# Designing a minibinder for ribosomal protein uL29

A lone tyrosine sits on a lysine-rich helix of the target, large ribosomal subunit protein uL29 from Parachlamydia. The binder is a 92-residue miniprotein. Every structure and binding effect described here comes from computation, with no experimental measurement behind it.

Target: MSKARELINQSLDELQASLSDKRKELYALVVAKKNTKKLEKPHRIPSLKKDIARLHTVIHAKTLQEQSQAV

Starting binder: SDDPPDIGFKLDQLLEKNGLSGFADRLFRLFIELIDDDDDDDGDGDIAGFSSDEELAEELKDLLDDIEEKSDDEEIKELASKMKDYLDKMIN

The two are predicted to dock like this:
Amino acid sequence: MSKARELINQSLDELQASLSDKRKELYALVVAKKNTKKLEKPHRIPSLKKDIARLHTVIHAKTLQEQSQAV
Amino acid sequence: SDDPPDIGFKLDQLLEKNGLSGFADRLFRLFIELIDDDDDDDGDGDIAGFSSDEELAEELKDLLDDIEEKSDDEEIKELASKMKDYLDKMIN
């Protein structure tokens, strides 16, 4: 996933799919952490949380922008 | 086998499959915050955020109640019940 600038260029459908993919990845990492108390990529969890928050922000902004254009 | 992260993952998939993706997203956010707070590596001190975990657990239980009422899927209801059971053990 590129920077927020590239996320803004994606459609709402693409952003939602990316969000779903990142949610599933984060679940898997958290499950692995709880099961083993040892995580191969400990930096991935904070990174994924950050990416998901960024996706939510971009999706919210695009939703408002598209609603504004429809008026 | 029946660890809470596994239950959350299954429930998220079932909610999306049943057209309840809004519930899935909210469940995801709350559950991840709750189960990922076991980081002794944080360094900011263990004295902060105690009531935060209990507040998260209470919000999760309320969400799970809404999910059970909204869905007639027995599998979703079973997983939601198991997750509430976990939350009760966690805060009690």

Each round makes swaps in the binder and compares the product with the working design, the best so far.

## Round 1: E16L and F28Y

The starting binder has no reliable pose, so Glu16 and Phe28 have no known partners. What do leucine and tyrosine do there?

Result: Predicted binding is essentially unchanged. No dependable pose emerges, and both swaps are dropped.

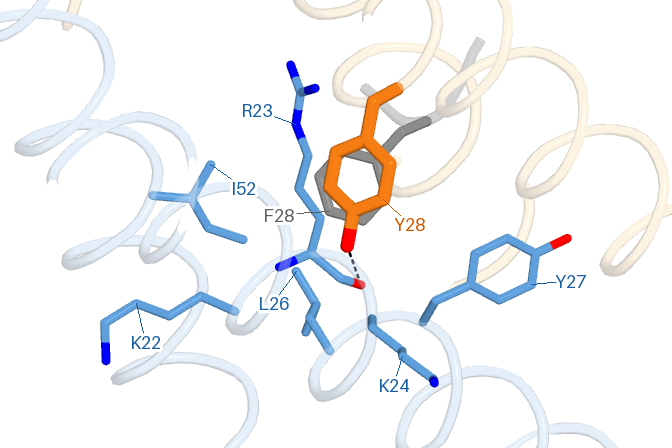
Binder swap F28Y near target Arg23, Leu26 and Tyr27, with the old side chain gray, the new one orange and target residues blue. In every panel, a dashed line is a polar contact in that particular model; the discussion ignores those that don't recur across predictions.

## Round 2: F28H, I35M and I47Y

What follows from replacing Phe28 and Ile35 in helix 2 and Ile47 in a loop, all without known partners?

Result: The modelled interface improves, making this the working design. A pose appears, with His28 against target Arg23 and Tyr27, and Met35 against target Val30 and Lys34. Tyr47 has no consistent partner. Helix 2 may now fit the target helix, though no single swap can be credited.

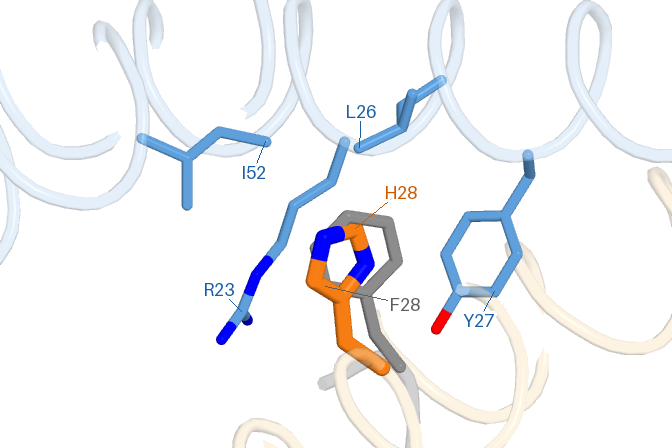
F28H with target Arg23, Leu26, Tyr27 and Ile52.

## Round 3: G22D, A24S and M90L

In helix 2, Gly22 has no partner and Ala24 grazes target Arg23, while Met90 in helix 4 rests on target Lys34. How do the replacements compare?

Result: The modelled interface holds level, and the swaps are discarded. Ser24 makes a backbone hydrogen bond to target Arg23, Leu90 still meets target Lys34, and Asp22 stays free. Binder Glu16 loses its salt bridge to that arginine, perhaps cancelling any gain.

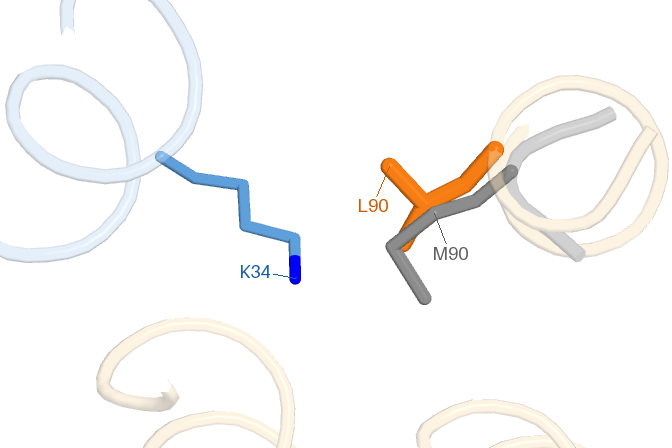
M90L with target Lys34.

## Round 4: P5M and D12H

In helix 1, Pro5 lies against target Tyr27, Ala28 and Val31. Asp12 forms a salt bridge with target Arg23 and hydrogen-bonds to target Tyr27. What do methionine and histidine change?

Result: The variant is predicted to bind far worse and is set aside. No reliable pose remains. Losing the acid beside the arginine could be responsible, as could crowding by methionine.

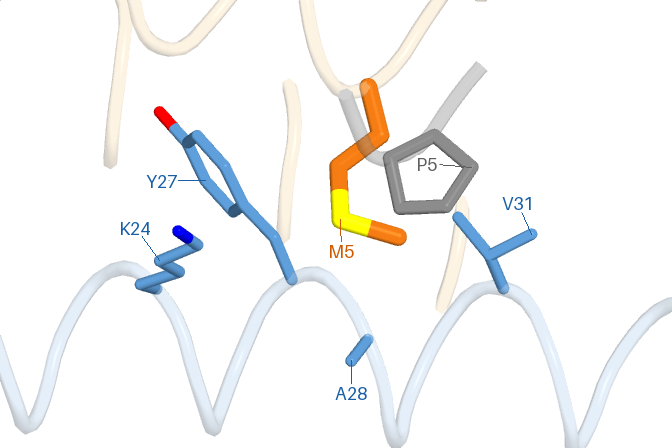
P5M with target Tyr27, Ala28 and Val31.

## Round 5: F31W and D36L

Phe31 in helix 2 covers target Tyr27 and Val31, and loop residue Asp36 pairs with target Lys33 and Lys49. What happens with a larger ring and an uncharged side chain?

Result: The modelled interface deteriorates, so neither swap stays. The pose becomes uncertain. Leucine cannot form salt bridges, and tryptophan may be too bulky.

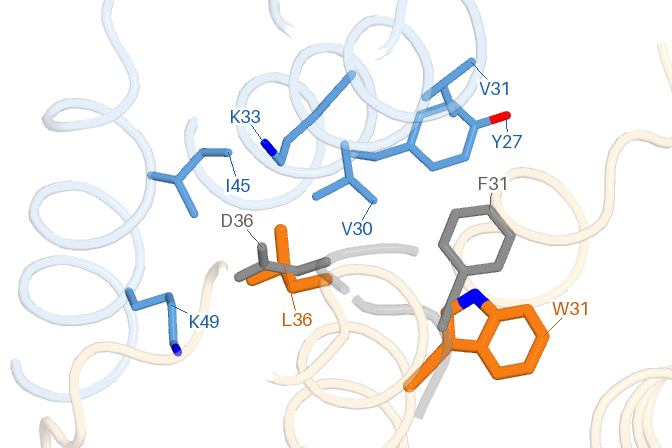
D36L and F31W with target Tyr27, Val31, Lys33 and Lys49.

## Round 6: D25N and H28Y

Asp25 forms a salt bridge with target Arg23 and a hydrogen bond with target His56. His28 leans on target Arg23 and Tyr27. How do an amide and a phenol fare?

Result: Predicted binding barely moves, and the working design stands. Asn25 only brushes the old partners, while Tyr28 also reaches target Leu26 and Ile52. Extra packing may offset the lost charge pair.

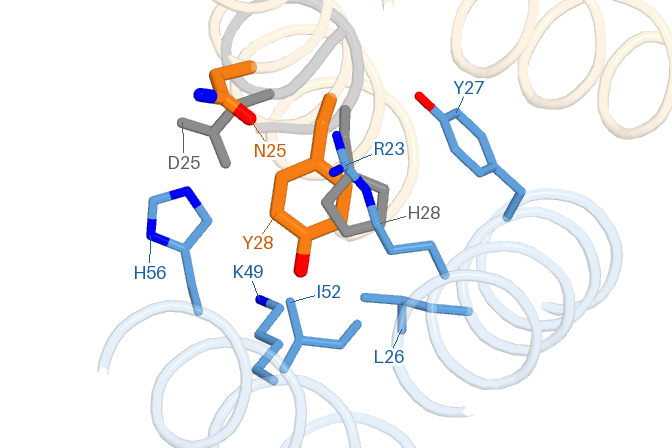
H28Y and D25N with target Arg23, Leu26, Tyr27, Ile52 and His56.

## Round 7: F9Y, E16D and D25P

Phe9 in helix 1 sits against target Lys24 and Tyr27, while Glu16 and Asp25 both pair with target Arg23. What is the combined effect?

Result: These swaps are predicted to impair binding and are dropped. Tyr9 keeps only target Lys24, the shorter Asp16 loses its partner, and Pro25 merely grazes the arginine. Binder Asp12 also leaves target Tyr27. The hold on both target residues seems to loosen.

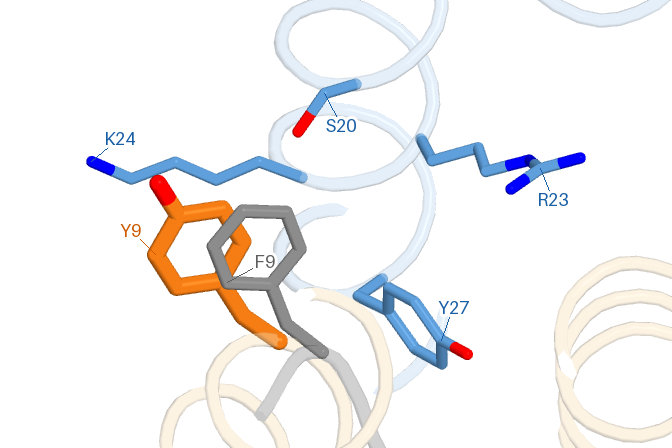
F9Y with target Arg23, Lys24 and Tyr27.

## Round 8: G8A and D46Y

Gly8 in helix 1 scarcely reaches target Tyr27, and loop residue Asp46 has no steady partner. What does enlarging both do?

Result: The variant is expected to be a stronger binder and becomes the working design. Ala8 meets target Tyr27, to which His28 now hydrogen-bonds, and Tyr46 lies on target Ala53 and His56. Both swaps plausibly fill empty space.

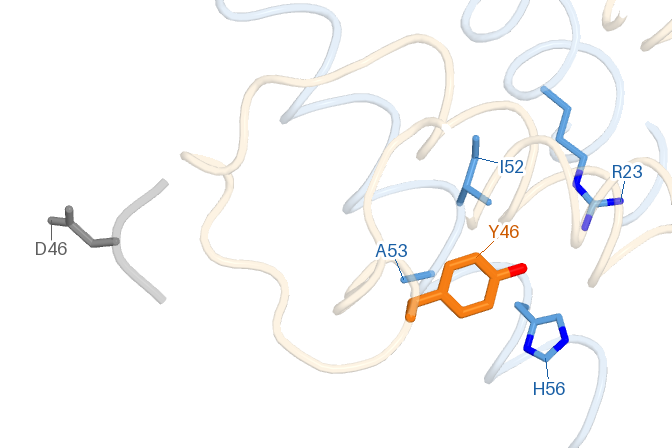
D46Y with target Ala53 and His56, the old binder laid onto the new pose.

## Round 9: I32P and Y47N

Ile32 in helix 2 nestles against target Leu26, Tyr27 and Val30, and Tyr47 now rests on target Lys49. How do proline and asparagine compare?

Result: The modelled interface deteriorates sharply, and the pair is rejected. The pose is no longer dependable. Proline may distort the helix at a hydrophobic contact, although the missing ring could also matter.

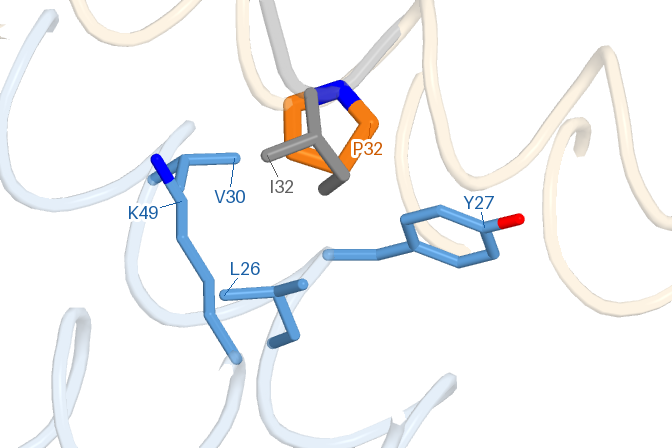
I32P with target Leu26, Tyr27 and Val30.

## Round 10: A8F, F9Q and H28M

Ala8, Phe9 and His28 all touch target Tyr27. Phe9 also meets target Ser20 and Lys24, and His28 meets target Arg23. What comes of changing them together?

Result: A much weaker binder is expected, so nothing carries forward. No trustworthy pose is found. Crowding at position 8 and the loss of rings at 9 and 28 are all possible causes.

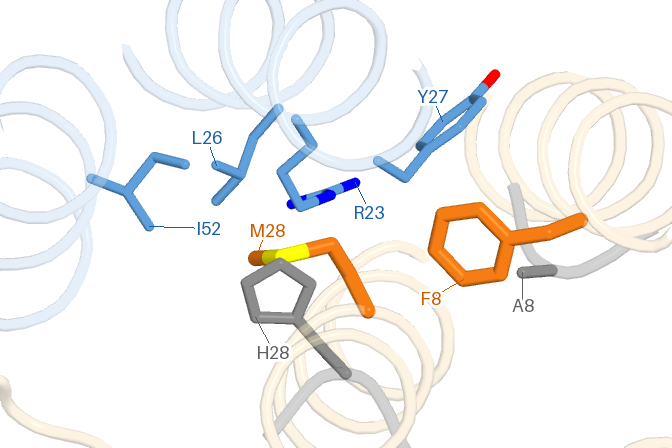
H28M and A8F with target Arg23, Leu26 and Tyr27.

## Round 11: Q13T and D36F

Gln13 in helix 1 hydrogen-bonds to target Ser20. Asp36 touches target Val30 and pairs with target Lys33 and Lys49. What do threonine and phenylalanine bring?

Result: The design is predicted to bind much worse and is discarded. Thr13 loses its partner. Phe36 lies against target Val30, Lys33 and Ile45 but forms no salt bridges. Together with round 5, this suggests that hydrophobic bulk substitutes poorly for charge here, though neither round isolates the position.

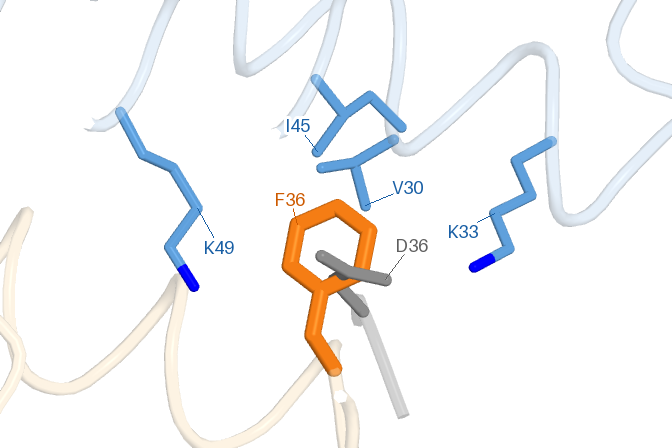
D36F with target Val30, Lys33, Ile45 and Lys49.

## Round 12: F9L and Y47I

Phe9 contacts target Ser20, Lys24 and Tyr27, and Tyr47 contacts target Lys49. What happens when both rings become aliphatic?

Result: Predicted binding weakens, and the rings stay. Leu9 touches target Arg23, Lys24 and Tyr27, but Ile47 has no lasting contact, and binder Phe31 slips off target Val31. Flat rings may suit the long lysine side chains better.

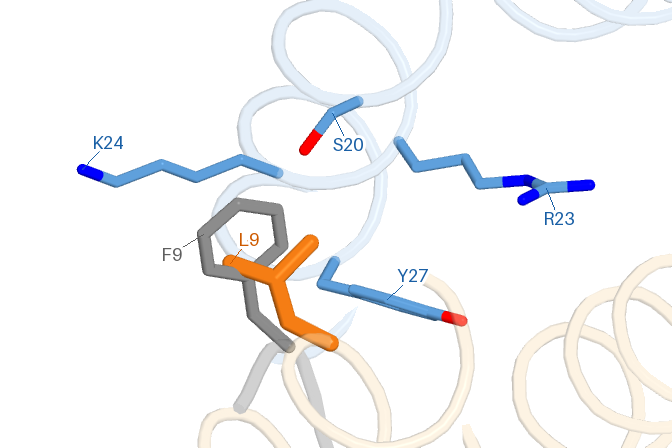
F9L with target Ser20, Arg23, Lys24 and Tyr27.

## Round 13: A8R and R29K

Ala8 abuts target Tyr27, and Arg29 in helix 2 just brushes target His56. How do arginine and lysine perform in their places?

Result: The swaps are predicted to impair binding severely and are abandoned. The model cannot place the binder reliably. R29K is conservative, so the likelier cause is size at position 8, as may be true of round 10.

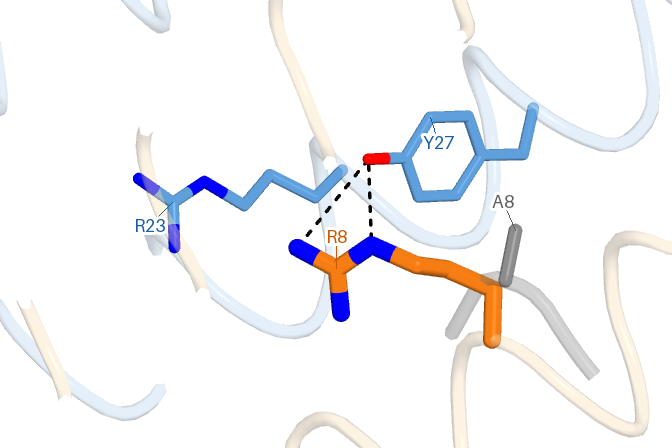
A8R with target Arg23 and Tyr27.

## Round 14: G43A and D53E

Loop residue Gly43 has no steady partner, and Asp53 in helix 3 hardly touches target Lys34. What does one more carbon in each do?

Result: The modelled interface improves, and both swaps join the working design. Ala43 meets target Lys49, and Glu53 forms a salt bridge with target Lys34, probably thanks to its longer reach.

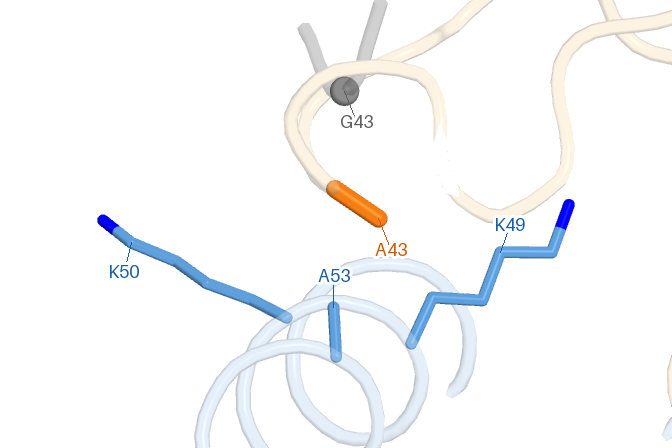
G43A with target Lys49, Lys50 and Ala53.

## Round 15: P5A, D39A and M90L

Pro5 contacts target Tyr27, Ala28 and Val31, loop residue Asp39 is free, and Met90 now only grazes target Lys34. What is the net effect?

Result: This variant is predicted to bind better and takes over as the working design. Ala5 keeps target Tyr27 and Val31, binder Pro4 gains that valine, and Leu90 settles on target Lys34. Ala39 remains free. Helix 1 may sit more snugly, but the credit cannot be divided, and M90L was also in the neutral round 3.

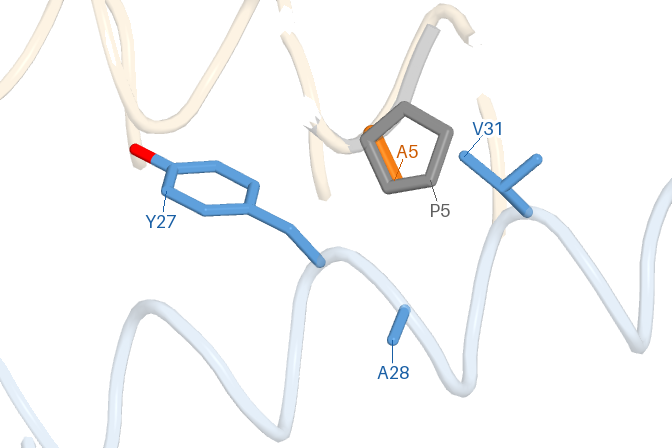
P5A with target Tyr27, Ala28 and Val31.

## Round 16: L27F, A48P and D88N

Binder Leu27 in helix 2, Ala48 in the loop and Asp88 in helix 4 all lack steady target contacts. What does replacing them do?

Result: A weaker binder is expected, and the swaps are dropped. Phe27 reaches target Tyr27, while Pro48 and Asn88 stay free. However, binder Asp12, His28 and Ala43 lose packing against target Arg23, Ile52 and Lys49, respectively. The added ring or the proline may shift these neighbors.

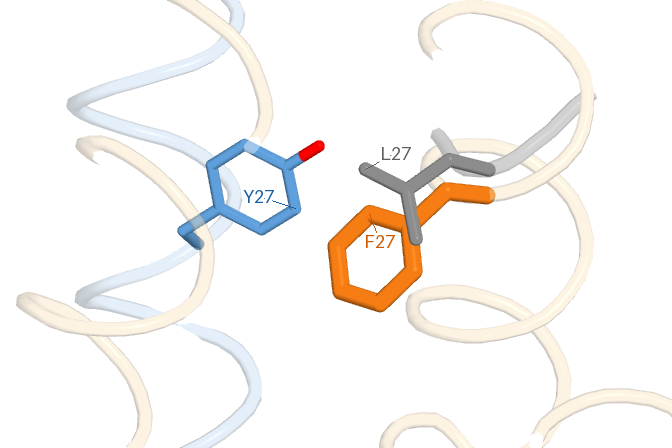
L27F with target Tyr27.

## What the target wants

The best design comes from round 15. It has a confidently modelled interface and is predicted to bind far better than the start.

Final binder: SDDPADIAFKLDQLLEKNGLSGFADRLHRLFIELMDDDADDDADGYYAGFSSEEELAEELKDLLDDIEEKSDDEEIKELASKMKDYLDKLIN

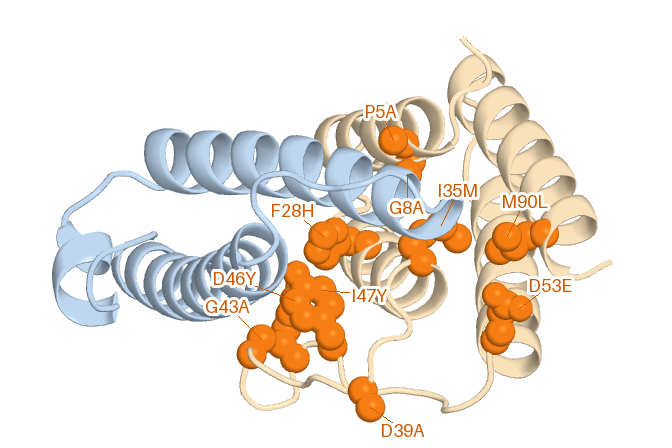
The final complex, with the target pale blue, the binder pale orange and side chains that differ from the start as orange spheres.

The predictions favor enclosing target Tyr27 between binder helices 1 and 2, with small Ala5 and Ala8, aromatic Phe9 and His28, and hydrophobic Phe31, Ile32 and Met35 covering the stretch from target Leu26 to Val31.

Around this core, they favor acids facing the target's positive charges: Asp12, Glu16 and Asp25 at target Arg23, Asp36 at target Lys33 and Lys49, Asp38 at target Lys33, and Glu53 at target Lys34. Binder Gln13 hydrogen-bonds to target Ser20, and Leu90 rests on target Lys34. In the loop, small Ala43 and aromatic Tyr47 cover target Lys49, while Tyr46 covers target Ala53 and His56.

The predictions disfavor bulk at binder positions 5 and 8, hydrophobic replacements for Asp36, proline within helix 2, and losing the rings at 9 and 47. Because every round combines swaps, each of these preferences remains an inference.